Designing a minibinder for ribosomal protein eL18

The target was the large ribosomal subunit protein eL18 from Picrophilus torridus.

Target sequence: MSVKVEKKTDSYLKDTIQKLLERSRESGSVFWRDIAIRLSSSRKNYATVNLGKLQRIASDDDIIVIPGYLLSSGVFNKKIKVSAFKISEKALKKLNDAGSEFVNLVDLASENPKGTNIKIIR

Starting binder: NKEEEEKKINKILDEIWEIEKKFDDDIDDEKDEEGQIYIGKMMSLGMKAFSGKVTLKESKKIKKEAKKQYKEFKKYEKRKKNQ

This is the structural model for those sequences.
């Protein structure tokens, strides 16, 4: 069995949770604490969302957080800012091609510490 | 114990994610009926894995099925490419 970078997923998850909790404490906002709590639960509770779902429910200029996984299936042409725990390469390309932006959770927490106007999508 | 079982489930779910991600990255612009079936099956398996109700036994079953469906997709891909 070959060891791949993906085998470090537990440490990436733990690092993400710790950093989100730090951002929450620094800002005084409960939003990122709630996201960290969702990620610290069992992964069977993580959201799995494809771009087709975002197309149906998002509006242009939305800021969206997915506590889980973002995949590429479906038609997508909205202009939004999206964050998730993980994203496929194809989903990232389709998002960027539509003029949208992907930001990882820790970076979004840094630029929007209060979680203002962020929609959580499961 | 429950904590050890949850760690095993999480590891299996990470493996399922890697299969789902690789499938999602590989399949592009498939419009024919057969290609659409593979998309539907893999999305269903991913949704089932991350529904919040999966047991250790179910997670192992989903992983086995995801590997099978990815393998069948690669066979389909080769057959289509050779036509």
């Amino acid at each position: 069995m070959s060891v791949k970078v993906e085998k470090k997923t537990d440490s990436y998850l733990k690092d993400t949770i710790q950093k989100l909790l730090e951002r929450s404490r620094e800002s005084g906002s409960v939003f990122w604490r709630d996201i960290a709590i969702r990620l610290s639960s069992s992964r069977k509770n993580y959201a799995t969302v494809n771009l087709g779902k975002l197309q149906r429910i998002a509006s242009d200029d939305d800021i969206i957080v997915i506590p889980g996984y973002l995949l590429s299936s479906g038609v997508f042409n909205k202009k939004i800012k999206v964050s998730a725990f993980k994203i496929s390469e194809k989903a990232l390309k389709k998002l960027n091609d539509a003029g949208s932006e992907f930001v990882n959770l820790v970076d979004l927490a840094s630029e929007n510490p209060k979680g203002t106007n962020i929609k959580i999508i499961r | 114990n429950k904590e050890e079982e949850e760690k095993k489930i999480n590891k299996i779910l990470d493996e399922i994610w890697e299969i789902e991600k690789k499938f999602d990255d590989d399949i592009d612009d498939e419009k024919d009926e057969e290609g659409q079936i593979y998309i539907g099956k893999m999305m269903s398996l991913g949704m089932k894995a991350f529904s919040g109700k999966v047991t250790l036994k179910e997670s192992k079953k989903i992983k086995k099925e995801a590997k099978k469906q990815y393998k069948e997709f690669k066979k389909y891909e080769k057959r289509k490419k050779n036509q």

All structures and outcomes here were predicted by computer and judged at the binding interface, not measured.

The first mutant, E6Q, ranked as low as the starting design. It removed a negative charge from the binder's first helix, but the model could not place either version on the target with confidence. The starting design remained the current lead.

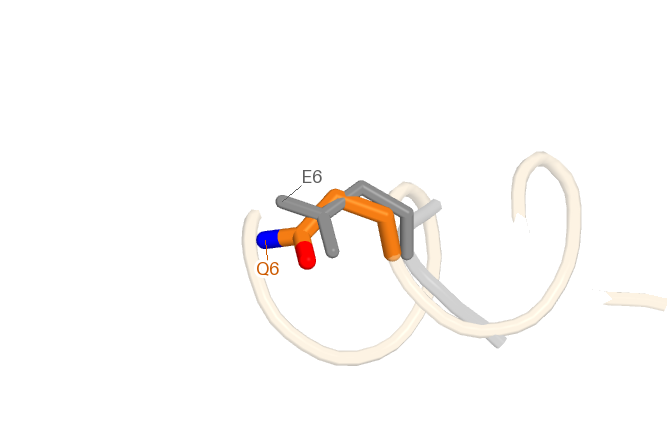
E6Q with the old binder overlaid on the new pose, old side chain in gray and new in orange; target residues are blue in close-ups, though none is near enough here. In every panel, a dashed line is a polar contact in that particular model; the description keeps to bonds found in a majority of the models.

E6Y with D24M was no more likely to bind, by the model. Two acids in the first helix became an aromatic ring and a flexible nonpolar chain, yet no reliable binding arrangement emerged.

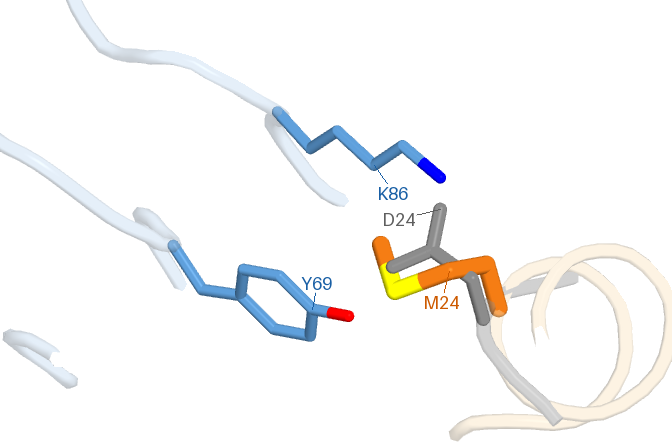
D24M in overlay, with target Y69 and K86.

Pairing K21E with A49Q left the ranking just as poor. One swap reversed a charge in the first helix and the other added a polar side chain to the second. The binder's placement stayed uncertain.

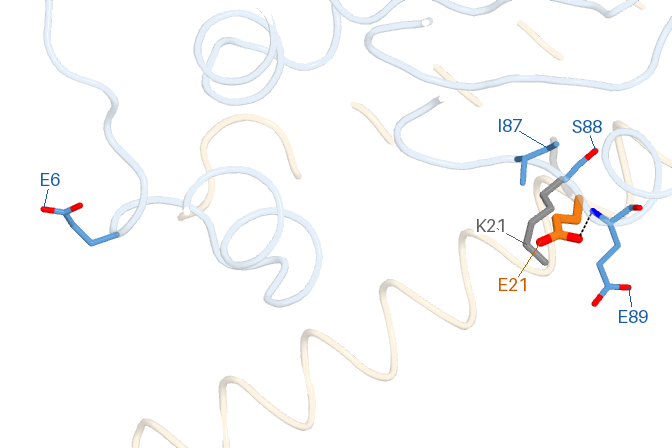
K21E, with target E6, I87, S88 and E89.

The triple mutant D25N, D28E and V54I also ranked level with the start. These were conservative swaps: an acid turned amide in the first helix, and two loop residues each lengthened by a carbon. They produced no trustworthy contacts.

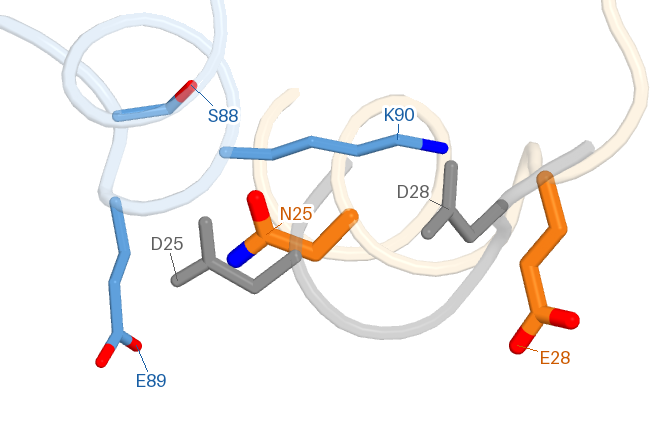
D25N and D28E, with target S88, E89 and K90.

K48Q plus K61E did nothing for predicted binding. Replacing lysines in the second and third helices made the binder more negative without settling where it sat.

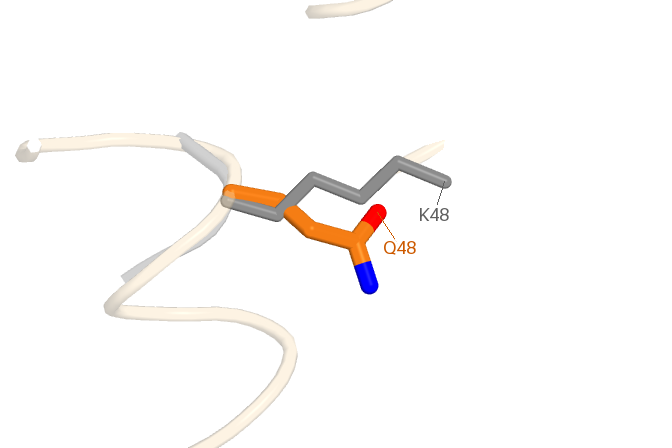
K48Q in overlay, with no target residue near enough to draw.

E6Y returned alongside D14W, and the pair ranked no higher than the current lead. Aromatic rings can bury a lot of surface, but these two on the first helix gave no convincing interface.

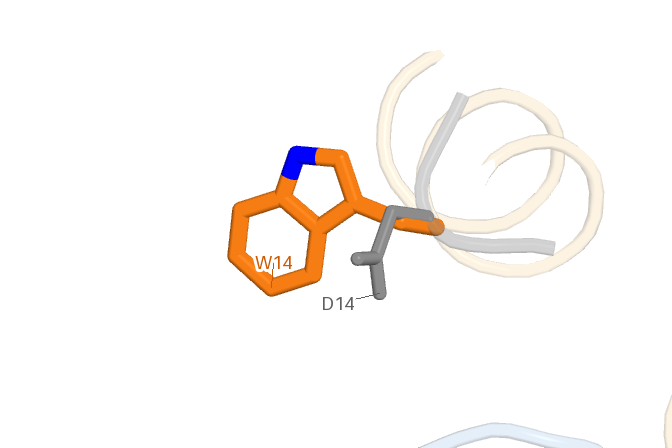
D14W in overlay, with no target residue in drawing range.

With D14Y, D25H and S51W, binding was predicted to be as unlikely as before. Rings replaced two acids in the first helix and a serine in a loop, and the docking remained unresolved.

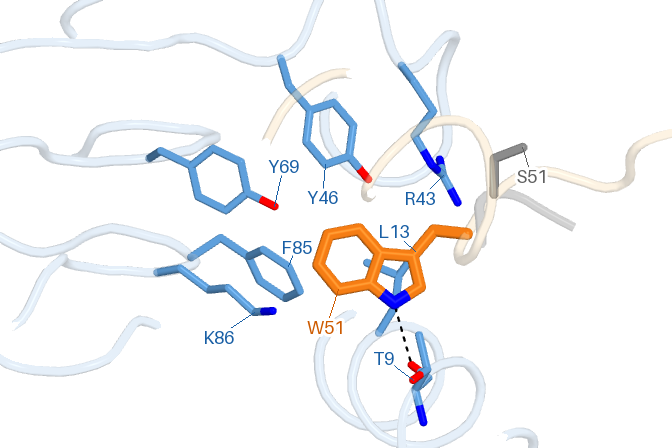
S51W in overlay, with target residues including R43, Y46, Y69 and F85.

The single swap I27E tied with the start. It turned a hydrophobic loop residue into an acid, with no dependable contacts to compare before or after.

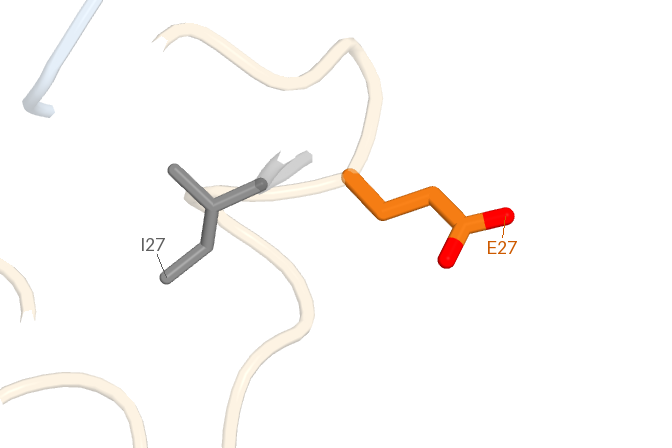
I27E in overlay, with no target residue close enough to show.

G40A with V54I ranked equally poorly. Alanine generally suits a helix better than glycine, but that swap in the second helix, together with a slightly larger loop residue, did not define a binding site.

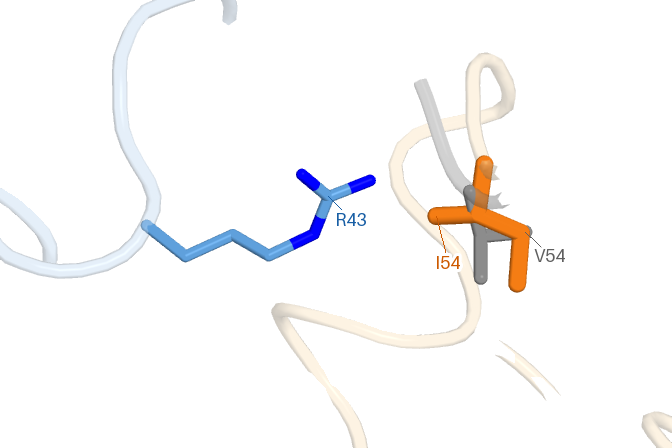
V54I in overlay, with target R43.

Next came L13G, G52D and V54A, which left the modelled chance of binding unchanged. They trimmed hydrophobic side chains in the first helix and a loop, and added an acid to that loop. The model was still unsure how the proteins would meet.

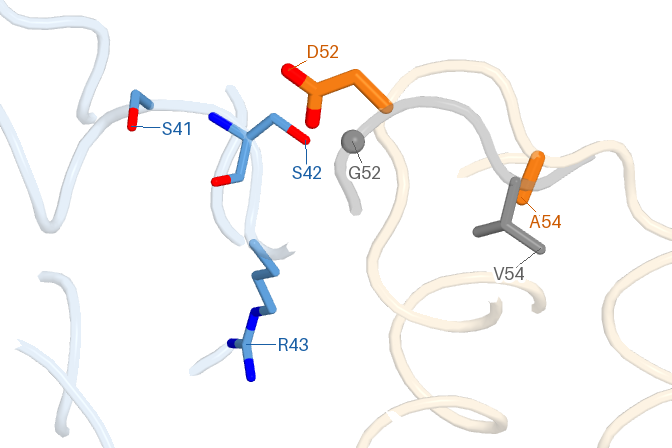
G52D and V54A in overlay, with target S41, S42 and R43.

I27L and E77Q together did not lift the ranking. Reshaping a loop side chain and neutralizing an acid in the third helix yielded no credible complex.

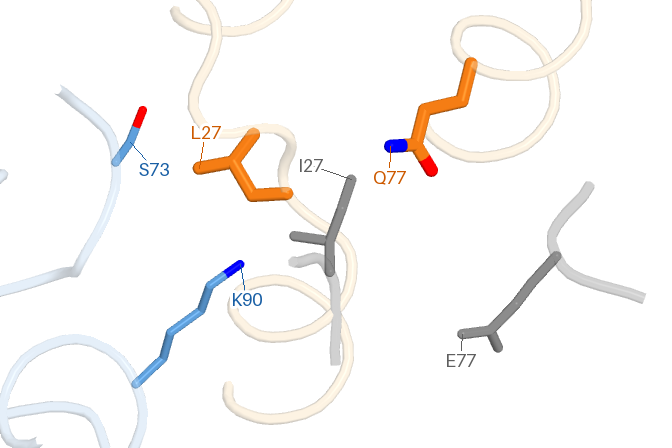
I27L and E77Q, with target S73 and K90.

The mutant carrying N10F and M43H ranked no higher either. It put a hydrophobic ring on the first helix and a more polar one on the second, and its position remained in doubt.

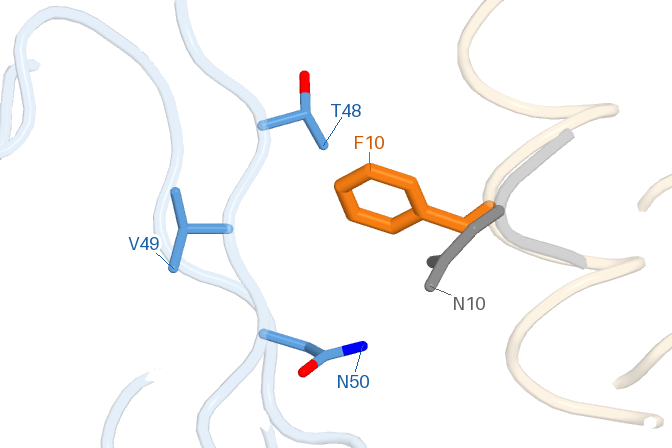
N10F in overlay, with target T48, V49 and N50.

D14Q alone made no difference to predicted binding. Like the tryptophan and tyrosine tried at this first-helix position, a neutral amide brought no firm placement. None of the swaps so far was kept.

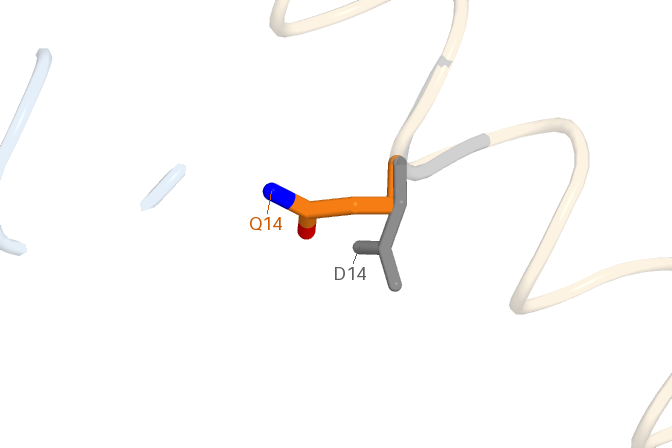
D14Q in overlay, with no target residue near enough to appear.

L13K, E15K and E20M, all in the first helix, made the design far more likely to bind, by the model. The binder now had a confident place on the target. Its M20 grazed target T48 and L71, while neither K13 nor K15 held a steady contact. Methionine plausibly suited the neighborhood of a leucine better than glutamate, whose charge is costly to shield from water. The swaps also made the binder considerably more positive. Such light contacts hardly explained so large a gain, however, and no single swap could take the credit. All three were carried forward in the current lead.

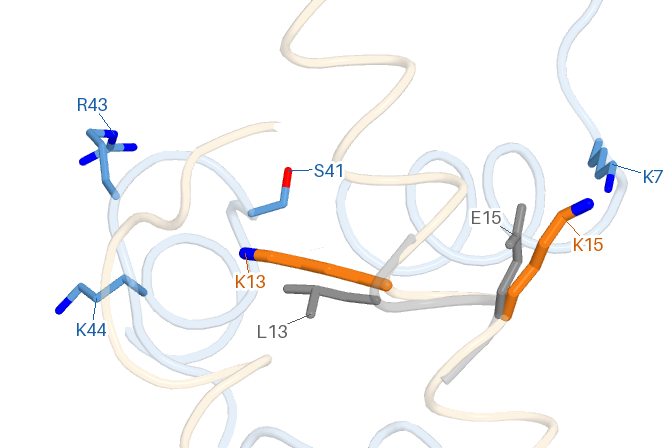
L13K and E15K, with target K7, S41, R43 and K44.

Adding M47K in the second helix was predicted to strengthen binding. The methionine had made no consistent contact, whereas the lysine brushed target T48. Lysine keeps a long carbon chain but ends in a charge, which may have suited a partly exposed spot beside a polar threonine, although the contact was too faint to establish that. This mutant became the current lead.

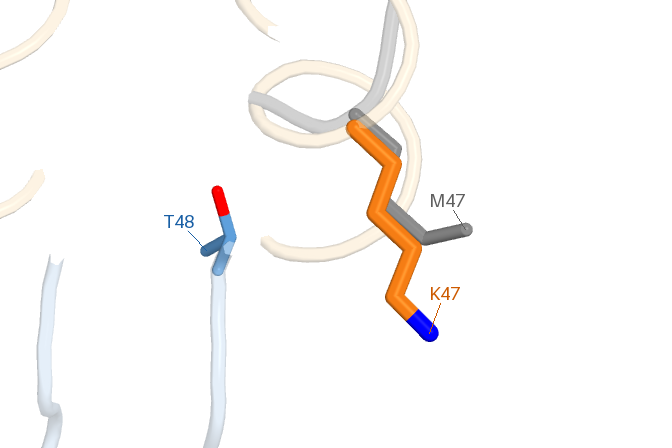
M47K, with target T48.

N10D with I37R was predicted to bind more tightly than that lead. In the first helix, the binder's N10 had only skimmed target K44. The new aspartate rested against target S42, and the binder's E6, a turn away, gained a hydrogen bond to the same serine. An acid may have been welcome beside this target loop, which carries the positive R43 and K44. Position 37, in the binder's second helix, made no lasting contact as either isoleucine or arginine. The contacts thus pointed toward N10D, but the swaps were never tested apart. Both joined the current lead.

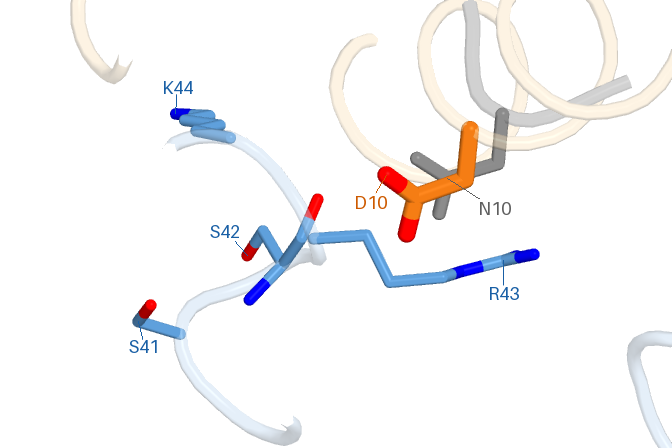
N10D, with target S41, S42, R43 and K44.

The loop swap I27V was predicted to weaken binding. Valine kept the backbone hydrogen bond that isoleucine had made to target K90, so the differences lay elsewhere. The binder's K13 lost a hydrogen bond to the backbone of target R43. Its E6 went from hydrogen bonding with target S42 to merely leaning on it, joined by binder I9. One pairing of like charges disappeared, between binder D14 and target D10, but another appeared, between binder K7 and target K14. The smaller side chain may have shifted how the first helix sat, trading polar bonds for less specific contact. The current lead kept I27.

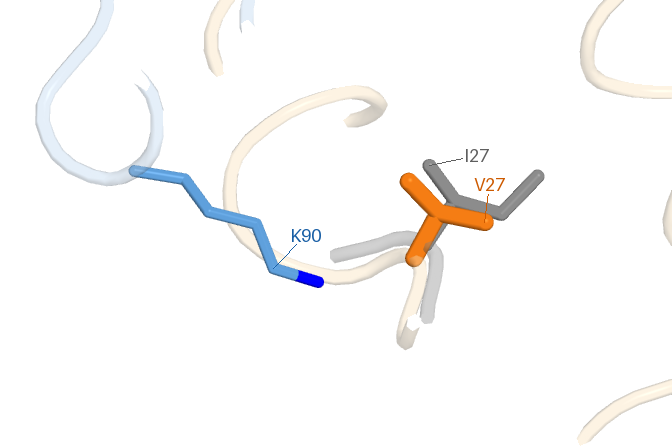
I27V, with target K90.

D26S, E33P and K61E, one swap in each helix, ranked about the same as the current lead. The binder's D26 had lightly touched target K90 and the serine did not, while positions 33 and 61 had no stable contact in either version. Elsewhere, binder E6 lost its hydrogen bond to target S42, and binder D14 no longer lay against target T9. The contacts did not explain why these losses cost so little; they may have been dispensable or offset. The swaps were not kept.

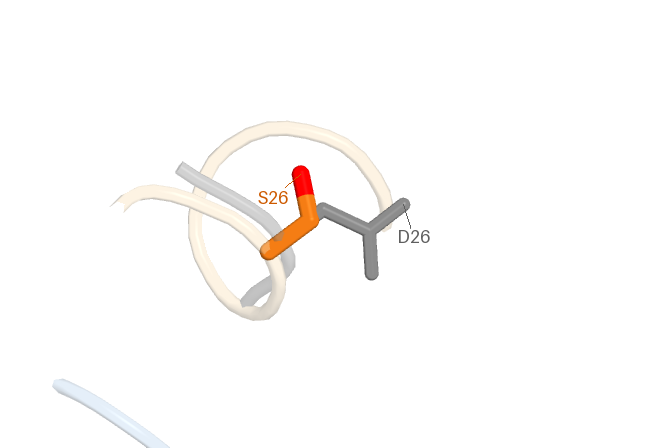
D26S, with no target residue close enough to draw.

The best design overall was therefore the one carrying N10D, L13K, E15K, E20M, I37R and M47K. It ranked far higher than the start and had a confidently predicted interface.

Final binder: NKEEEEKKIDKIKDKIWEIMKKFDDDIDDEKDEEGQRYIGKMMSLGKKAFSGKVTLKESKKIKKEAKKQYKEFKKYEKRKKNQ

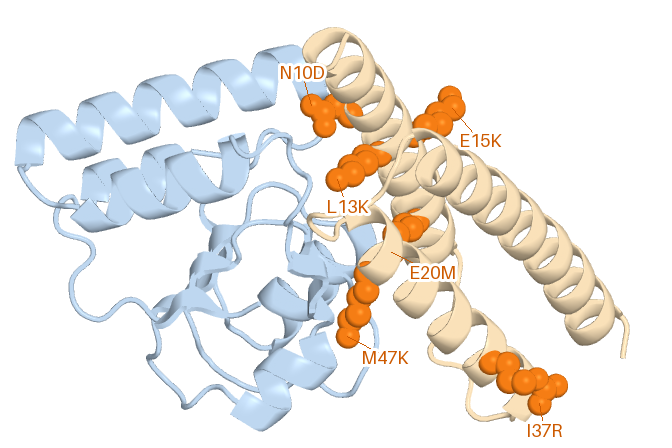
The whole final complex, with the target in pale blue, the binder in pale orange and the side chains that differ from the start as orange spheres.

For this target, the predictions favored a hydrophobic center with polar contacts on either side, much of it supplied by residues present from the start. The center used large nonpolar side chains. Binder W17 lay against target Y69, L71, K86 and I87. Binder F50 met target Y46 and Y69, adding a backbone hydrogen bond with Y46, and binder M43 covered target T48 and N50. The binder's M20 and K47 sat at the fringe, near target T48.

On one side, the favored design met the target's S42 to K44 loop with acids at binder positions 6 and 10, and with a long lysine at 13 that reached the backbone of target R43. On the other, binder D24 hydrogen bonded to target S72 and S88, and binder D25 to the backbone of target E89 and K90, roles suited to short hydrogen bond acceptors. Salt bridges joined binder K21, D28 and D29 to target E89, K90 and K94, respectively.

The predictions argued against shortening binder I27 to valine, even though its contact ran through the backbone. They also gave no reward for adding aromatic rings to a binder that had not yet found its site. Like charges persisted between binder D14 and target D10, and between binder D25 and target E89, but removing them was tried only before the binder had a clear placement, so any benefit remained unknown. What the model favored was keeping K13, K15 and M20 together, with lysine at 47 and the D10 and R37 pair added to the binder.